The target is an RNA 2',3'-cyclic phosphodiesterase from Chloroflexota, possibly one domain of the full protein.

Target sequence: MEQVRAFIAIELTAELKRALALIQSRLKTESRSPVKWVEPDSTHLTLKFLGSVDSEKIEEITSVMSTAARGIGPFELELNGLGVFPGPRQVHVIWVGLGGDLTRLGQLQQRIETGLIPLGFTPESRAFSPHLTLARVRDNTTPGERQQLGRTVEGAQLMSAGSLHVDSVHLIRSQLTRQGAIYSRLRTVKLD

The site combines an exposed loop, a neighbouring helix and strands bearing aromatic and basic side chains. The binder is an antibody Fv with heavy (HC) and light (LC) chains, each numbered sequentially.

Starting design: VH: EVQLVESGGGLVQPGGSLRLSCSASGFTLDNAYMHWVRQVPGKGLVWISFTRGDNSLIAYADSVRGRFIISRDNAKNTLYLEMNNLRGEDTAVYYCAREKLNSEDWGQGTLVTVSS VL: DIQLTQSPDSLAVSLGERATINCKSSQSLFHDNFYASFLNWYQQRPGQPPRLLIHWASAQASGVPDRFSGSGFGTDFTLTITSLQAEDVAIYYCQQDLRLPITFGQGTKLEIK

Predicted complex (target, then binder):
Amino acid sequence: MEQVRAFIAIELTAELKRALALIQSRLKTESRSPVKWVEPDSTHLTLKFLGSVDSEKIEEITSVMSTAARGIGPFELELNGLGVFPGPRQVHVIWVGLGGDLTRLGQLQQRIETGLIPLGFTPESRAFSPHLTLARVRDNTTPGERQQLGRTVEGAQLMSAGSLHVDSVHLIRSQLTRQGAIYSRLRTVKLD
Amino acid sequence: EVQLVESGGGLVQPGGSLRLSCSASGFTLDNAYMHWVRQVPGKGLVWISFTRGDNSLIAYADSVRGRFIISRDNAKNTLYLEMNNLRGEDTAVYYCAREKLNSEDWGQGTLVTVSS
Amino acid sequence: DIQLTQSPDSLAVSLGERATINCKSSQSLFHDNFYASFLNWYQQRPGQPPRLLIHWASAQASGVPDRFSGSGFGTDFTLTITSLQAEDVAIYYCQQDLRLPITFGQGTKLEIK
Repeated sequence: MEQVRAFIAIELTAELKRALALIQSRLKTESRSPVKWVEPDSTHLTLKFLGSVDSEKIEEITSVMSTAARGIGPFELELNGLGVFPGPRQVHVIWVGLGGDLTRLGQLQQRIETGLIPLGFTPESRAFSPHLTLARVRDNTTPGERQQLGRTVEGAQLMSAGSLHVDSVHLIRSQLTRQGAIYSRLRTVKLD
Repeated sequence: EVQLVESGGGLVQPGGSLRLSCSASGFTLDNAYMHWVRQVPGKGLVWISFTRGDNSLIAYADSVRGRFIISRDNAKNTLYLEMNNLRGEDTAVYYCAREKLNSEDWGQGTLVTVSS
Repeated sequence: DIQLTQSPDSLAVSLGERATINCKSSQSLFHDNFYASFLNWYQQRPGQPPRLLIHWASAQASGVPDRFSGSGFGTDFTLTITSLQAEDVAIYYCQQDLRLPITFGQGTKLEIK
């Protein structure tokens, strides 16, 4: 049986990708810490991490996505705030948050979680935290450098407003390579 | 101050039923992630069940699936565990817990003893 | 199910010294979206409920002293306690919350020499 790494996500528009690039450019001039900046073309709004799945389950997963999307029409999101994970003393990830129609976003995510349980995909135990990853901090970064990054992000203001029209959700394959992850669409479901 | 207080434990015969309650104060259960975890005295921790939202997402460990029912009453700010068809291996201290991103709140536990 | 195996089962360490506890997972706990391993560490002192010490392999929970640190990635994880103090006598558990069922290691009992 072929195994694929997959996740369910909303893809970004070219406009939002440009907005992310501008935010990253500003943060680069305000920080000298050694971080790996995520290319906007590789950035997704992830709704559900699936991990390694049997390729035979792709059709059933797609059916869950279709059922989850019924009755949720297209909606709007916007960029809202900068943050870090897990926290400003121990920065591993720098991200930008989302605002707008979080109600529909949350409903969609919750329906996907619930529908996947019979297929053996466990719900995540933590609250859904919609975000777009801007950078990952290198493993050998010192505690002092991580703390300085945290202060820099906390002090930064969001430089550009960006918006996202959401009209579809995707099942995306992730392939890990020496040069980074390669993403490809397996399935697309329209919101209608 | 956040508190979780479990109640409803006690002695029960095999095949019997108990309903545990976990009263929450200092926060509202609304969209909280709530868990039941048990511990046989002198042994390790075993996850039993969780719920999130208004009971829209629920999961169970295989050892209790079909016998235990987790639920919540957000108006009473109380989490429940209905335990049916109890067995000797269900003897344990039962904890309720709230999961948060960088912290957790745990109750003090309530003892359930299943014995003839 | 994801199995977690701790080592050692128990250890005795002198006050002020370093204690090291290991946890191995039967599957990778890495989550791409958060760029973190979903491995947590708990302390349980006698007669008390568990207390979260470390989440995401290395992040200290709120209110946890700096002498507690976690490390590791994927399947191999370590809890380190430096400058051991008397109140650190407890049983320590690793726990994963990547996939259900949520599972714990068997526990490691820490004593003062």

Binder residues carry HC or LC; all others are the target's. Initially, HC Tyr33 lies along Ser125 to Ala127, HC Glu99 and LC Asp97 form salt bridges with Arg126, and CDR-L1 reaches Arg5, Phe49 and Phe85. Each round modifies the parent, the best design so far. All structures and outcomes here are computed, and none has been measured.

## Round 1: HC 33 and 50

HC p.Tyr33Trp + HC p.Phe50Tyr is predicted to be strongly deleterious. In the parent, HC Tyr33 (CDR-H1) packs along Ser125 to Ala127, and HC Phe50 (CDR-H2) grazes Ser125. Larger rings may crowd this loop, but the variant cannot be placed reliably, so the cause is uncertain.

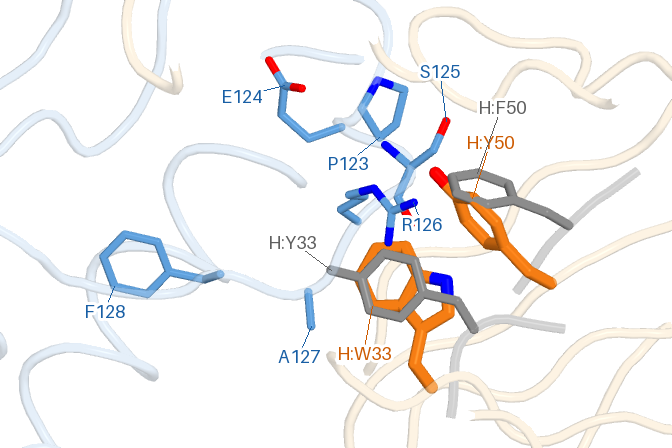
HC p.Tyr33Trp + HC p.Phe50Tyr near Pro123 to Phe128, with old side chains gray, new ones orange and target residues blue. Here and below, any dashes link polar atoms that lie close in one sampled model; only those that persist from model to model count as bonds in the text.

## Round 2: HC 33 and 50 again

With HC p.Tyr33His + HC p.Phe50Glu, the modelled interface deteriorates. Again no dependable binding geometry emerges. A smaller ring and an added charge may replace aromatic packing poorly.

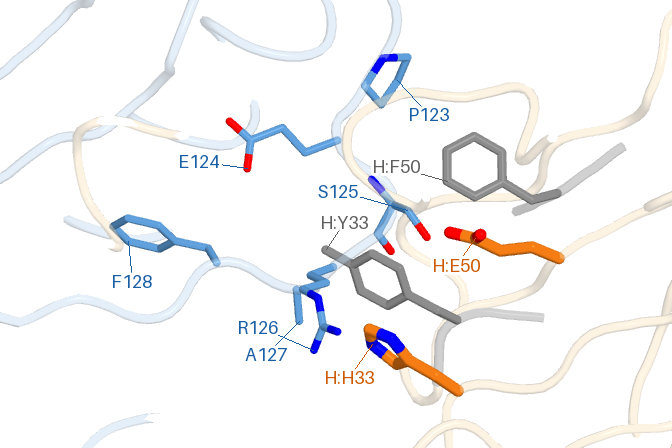
HC p.Tyr33His + HC p.Phe50Glu near Pro123 to Phe128.

## Round 3: HC 33 and LC 33

HC p.Tyr33Asn + LC p.Asn33Leu is predicted to be neutral. HC Asn33 only brushes Ala127, giving up the tyrosine's packing. In CDR-L1, LC Leu33 keeps the contact with Thr46 and adds Phe49 and His131, so a hydrophobic gain may offset the loss. The parent stays.

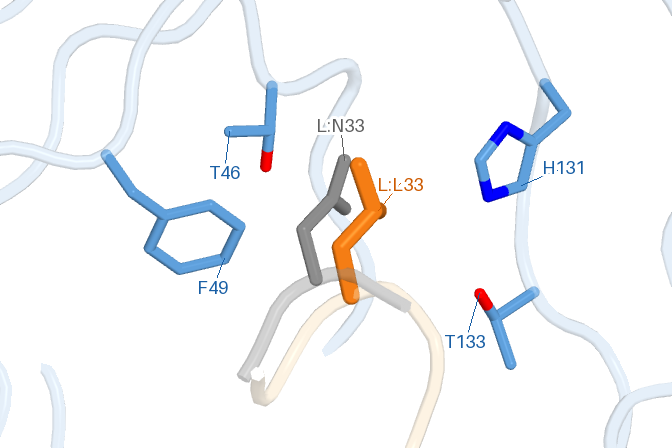
LC p.Asn33Leu beside Thr46, Phe49 and His131.

## Round 4: HC 99 and LC 34

HC p.Glu99Trp + LC p.Phe34Tyr improves the modelled interface greatly and becomes the parent. In CDR-H3, HC Trp99 trades a salt bridge for packing against Arg126, while HC Glu104 takes up the charge pairing. LC Tyr34 retains Phe85 and His131, adding packing on Ser129 and a hydrogen bond to its backbone. Both an indole against arginine and an anchored hydroxyl are plausible contributors.

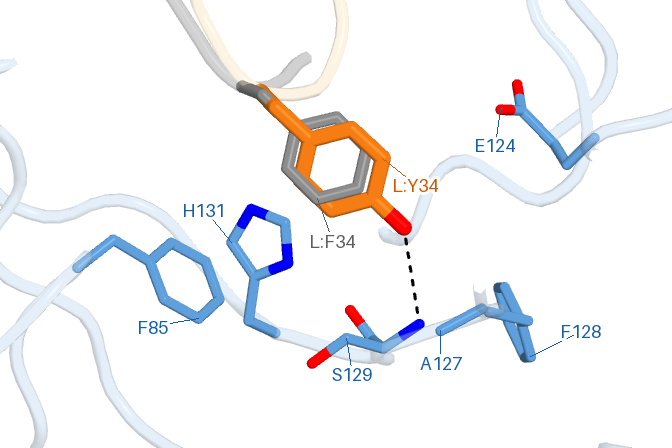
LC p.Phe34Tyr beside Phe85, Ser129 and His131.

## Round 5: LC 55 and 97

LC p.His55Trp + LC p.Asp97Gln is predicted to be strongly deleterious. Framework LC His55 rests on Pro86, and LC Asp97 (CDR-L3) pairs with Arg126. Added bulk or lost charge could be responsible, but the new complex is too uncertain to tell.

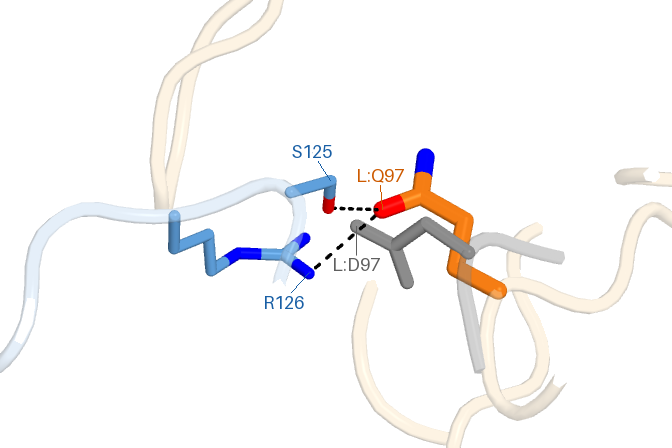
LC p.Asp97Gln beside Ser125 and Arg126.

## Round 6: HC 53 and LC 32

The modelled interface holds level with HC p.Gly53Gln + LC p.Asp32His, and the parent stays. HC Gln53 packs on helical Gln110, which glycine scarcely reached. LC His32 keeps Phe49 but loses the Arg5 salt bridge, suggesting that this bridge is dispensable or compensated.

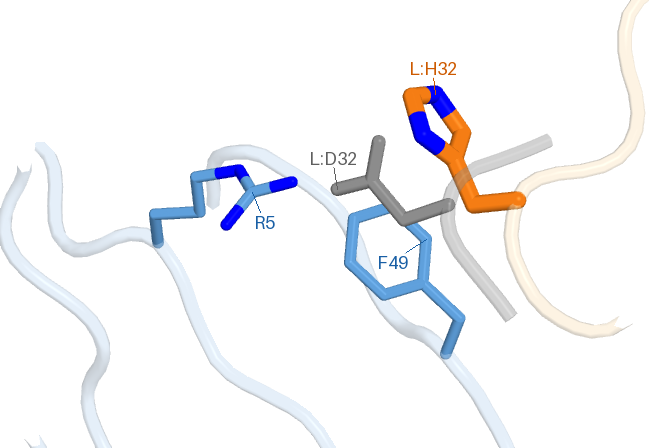
LC p.Asp32His beside Arg5 and Phe49.

## Round 7: HC 50 and 53

HC p.Phe50Met + HC p.Gly53Pro is predicted to be deleterious. The parent's HC Phe50 packs on Ser125, whereas methionine only skims Glu124 and Ser125. Proline, like glycine, hardly meets Gln110. Lost ring packing or a constrained CDR-H2 backbone could explain the decline.

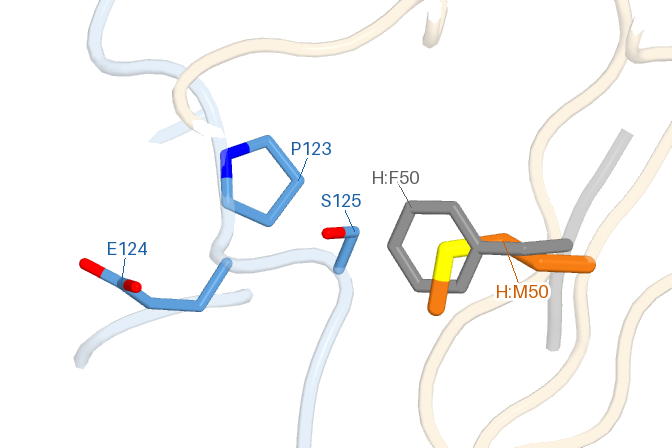
HC p.Phe50Met beside Pro123 to Ser125.

## Round 8: LC 32 and 36

The modelled interface improves with LC p.Asp32Glu + LC p.Ala36Asn, which is carried forward. LC Glu32 preserves the Arg5 salt bridge and Phe49 packing. Where alanine had no stable contact, LC Asn36 packs against His92 and hydrogen-bonds to it. The amide suits this polar ring, though its own contribution is not isolated.

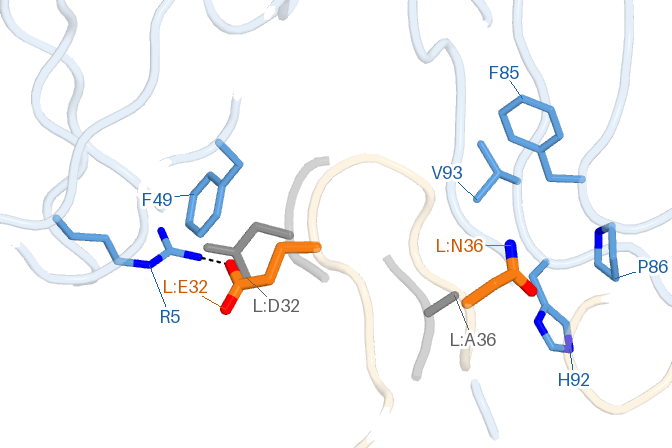
LC p.Asp32Glu + LC p.Ala36Asn near Arg5, Phe49 and His92.

## Round 9: HC 53 and 101

HC p.Gly53Lys + HC p.Leu101Ile is predicted to be strongly deleterious. HC Lys53 gains only a glancing contact with Gln110. HC Ile101 still brushes Arg126 and Ala127 but misses the leucine's faint contacts with Phe85 and Ser129. HC Ser56 loses a hydrogen bond while HC Arg52 gains bonds to the helix. These shifts do not explain so large a decline.

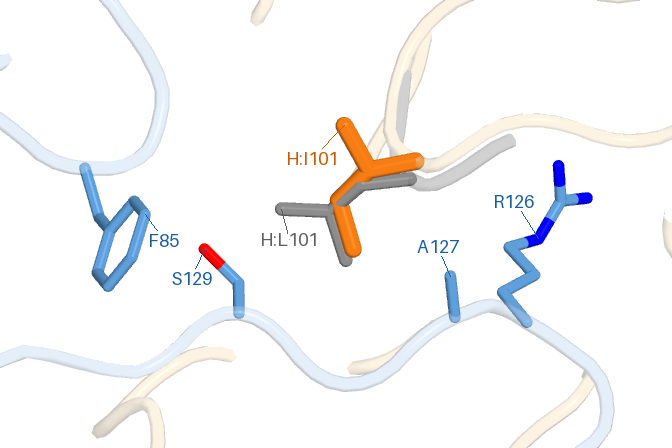
HC p.Leu101Ile near Phe85, Arg126, Ala127 and Ser129.

## Round 10: HC 54 and LC 59

HC p.Asp54Ser + LC p.Ala59Gly is predicted to be beneficial and gives the next parent. HC 54 loses its faint contact with Gln110, and LC 59 (CDR-L2) loosens against Pro86. The gain may be indirect: HC Arg52 now hydrogen-bonds to Gln109 and pairs with Glu113, while HC Leu57 packs on Ile117. Removing a nearby acid might free the arginine.

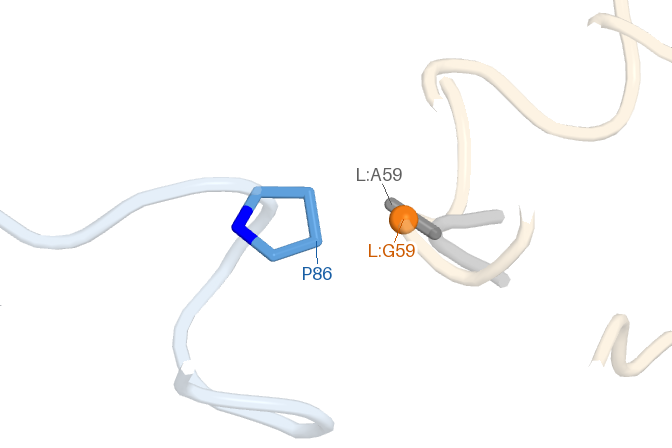
LC p.Ala59Gly beside Pro86.

## Round 11: HC 50 and LC 99

HC p.Phe50Tyr + LC p.Arg99Ser leaves the modelled interface about level, so the parent stays. HC Tyr50 keeps Ser125 and exchanges packing on Pro123 for a hydrogen bond to the Glu124 backbone. LC 99 grazes Thr122 either way. This tolerance hints that HC Trp33 was the problem in round 1, although the parent differed.

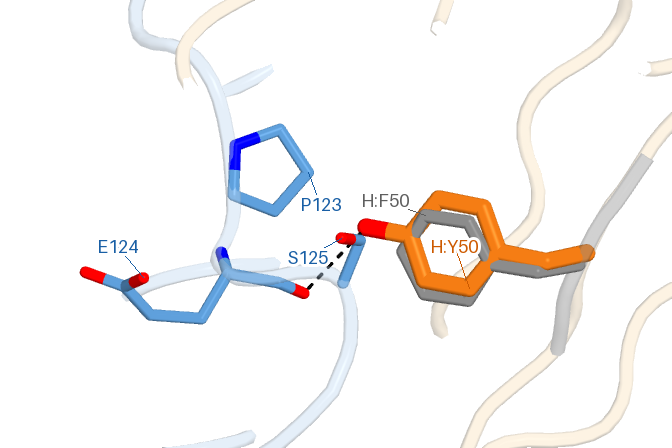
HC p.Phe50Tyr beside Pro123 to Ser125.

## Round 12: HC 57 and LC 36

A neutral result is predicted for HC p.Leu57Pro + LC p.Asn36Ala, which is not retained. HC Pro57 keeps Pro123 but loses Glu113 and Ile117, and LC Ala36 releases His92. These contacts appear expendable, which cautions against crediting round 8 to asparagine alone.

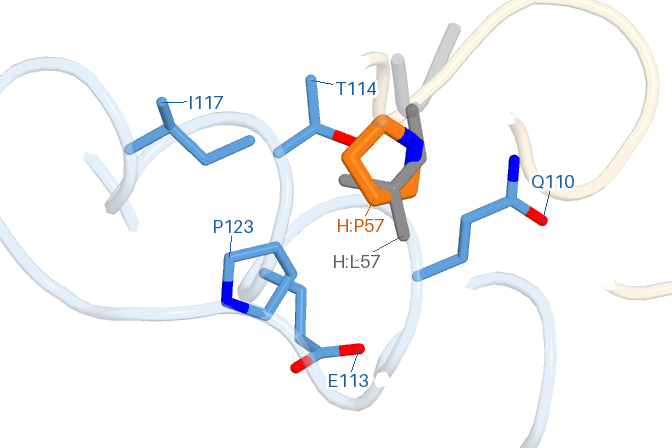
HC p.Leu57Pro near Glu113, Ile117 and Pro123.

## Round 13: HC 33 and 52

With HC p.Tyr33Val + HC p.Arg52Met, the modelled interface deteriorates. HC Val33 retains Arg126 and Ala127 but not Ser125. HC Met52 packs on Ser125, abandoning the arginine's contacts with Gln109, Gln110 and Glu113. Methionine cannot form the salt bridge, although either change may be costly.

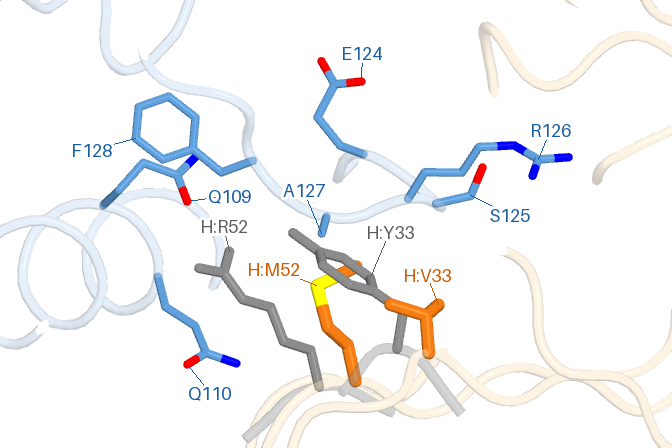
HC p.Tyr33Val + HC p.Arg52Met near Gln109, Gln110 and Glu124 to Phe128.

## Round 14: HC 50 and LC 59

HC p.Phe50Asn + LC p.Gly59Trp is predicted to be strongly deleterious. HC Asn50 loses the ring's packing on Pro123 and Ser125. LC Trp59 presses on Pro86, which glycine only grazed, but LC His55 loses Pro86 and LC Ser58 loses Gln90. The indole may displace its neighbours.

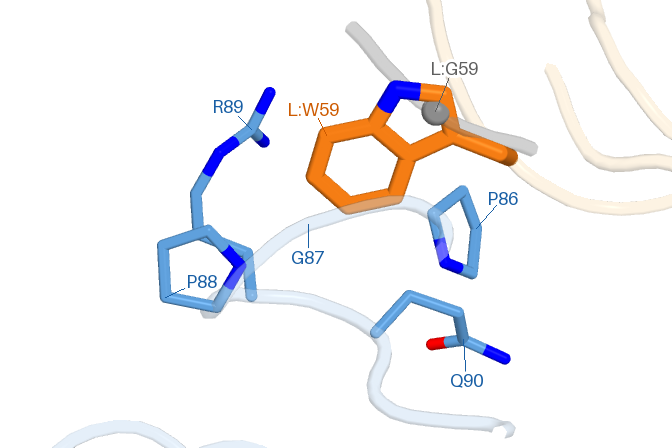
LC p.Gly59Trp beside Pro86 to Gln90.

## Round 15: HC 31 and 33

The modelled interface deteriorates after HC p.Asn31Ser + HC p.Tyr33Leu. HC 31 loses a marginal contact with Gln110, and HC Leu33 merely skims Ser125 to Ala127. HC Arg52 also leaves Gln109 and Gln110. A flat ring probably covers this loop better than a branched chain.

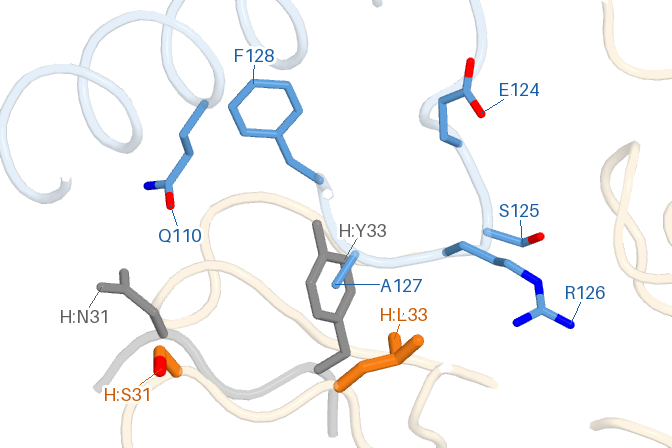
HC p.Asn31Ser + HC p.Tyr33Leu near Gln110 and Glu124 to Phe128.

## Round 16: LC 32 and 98

LC p.Glu32Asp + LC p.Leu98Tyr is predicted to be neutral, and the parent stays. Either acid at LC 32 pairs with Arg5 and packs on Phe49, so length seems unimportant. LC Tyr98, like leucine, only brushes Thr122.

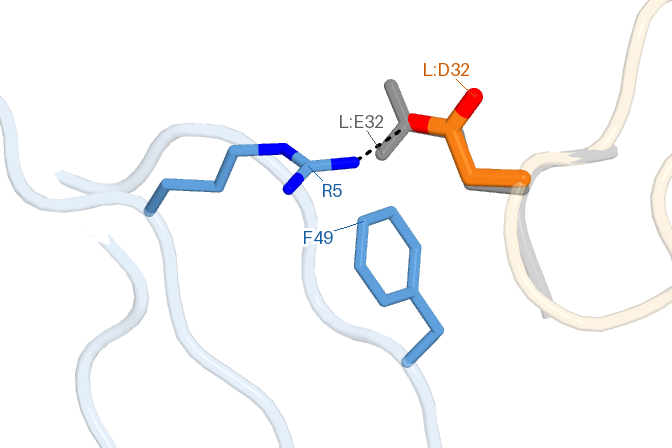
LC p.Glu32Asp beside Arg5 and Phe49.

## Round 17: HC 99 and LC 34

HC p.Trp99Tyr + LC p.Tyr34Phe is predicted to be deleterious. HC Tyr99 still packs on Arg126, with a smaller ring. LC Phe34 keeps its packing but loses the hydrogen bond to the Ser129 backbone, and LC Tyr42 loses its bond to Arg126. This supports the round 4 pair without separating its members.

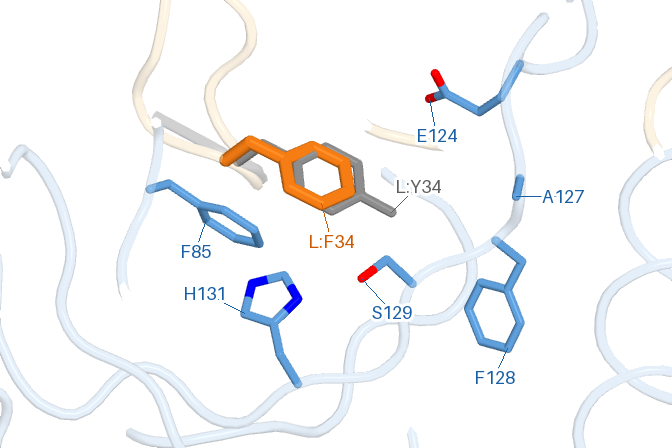
LC p.Tyr34Phe beside Phe85, Ser129 and His131.

## The resulting design

The round 10 design is the best overall, with a confidently modelled interface predicted to be far better than the starting one. It carries HC p.Asp54Ser + HC p.Glu99Trp + LC p.Asp32Glu + LC p.Phe34Tyr + LC p.Ala36Asn + LC p.Ala59Gly.

Final design: VH: EVQLVESGGGLVQPGGSLRLSCSASGFTLDNAYMHWVRQVPGKGLVWISFTRGSNSLIAYADSVRGRFIISRDNAKNTLYLEMNNLRGEDTAVYYCARWKLNSEDWGQGTLVTVSS VL: DIQLTQSPDSLAVSLGERATINCKSSQSLFHENYYNSFLNWYQQRPGQPPRLLIHWASGQASGVPDRFSGSGFGTDFTLTITSLQAEDVAIYYCQQDLRLPITFGQGTKLEIK

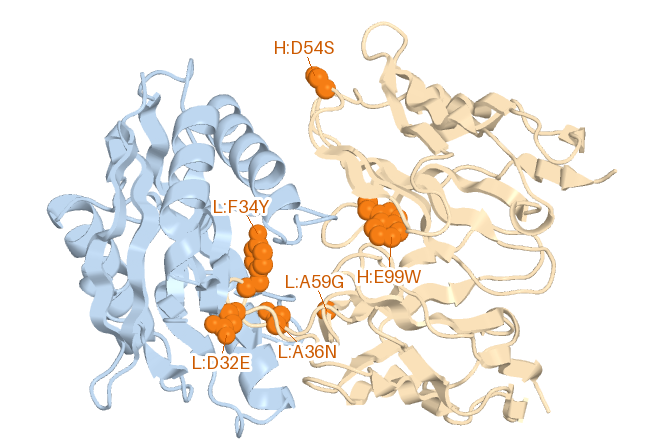
The final complex, with the target pale blue, the binder pale orange and side chains that differ from the start as orange spheres.

## What this target wants

Since changes came in pairs, preferences at single positions are inferences. The predictions favor surrounding Arg126 with tryptophan at HC 99, acids at HC 104 and LC 97, and hydrogen-bond partners at LC 42 and LC 95. Along the same loop, they favor tyrosine at HC 33, phenylalanine or tyrosine at HC 50, and tyrosine at LC 34 to reach the Ser129 backbone.

At the edges, they favor HC Arg52 facing Glu113, serine at HC 54 and a small residue at LC 59. LC 32, LC 36 and HC 57 appear more permissive. The predictions argue against bulky tryptophans at HC 33, LC 55 or LC 59, non-aromatic residues at HC 50, and aliphatic replacements for HC Tyr33.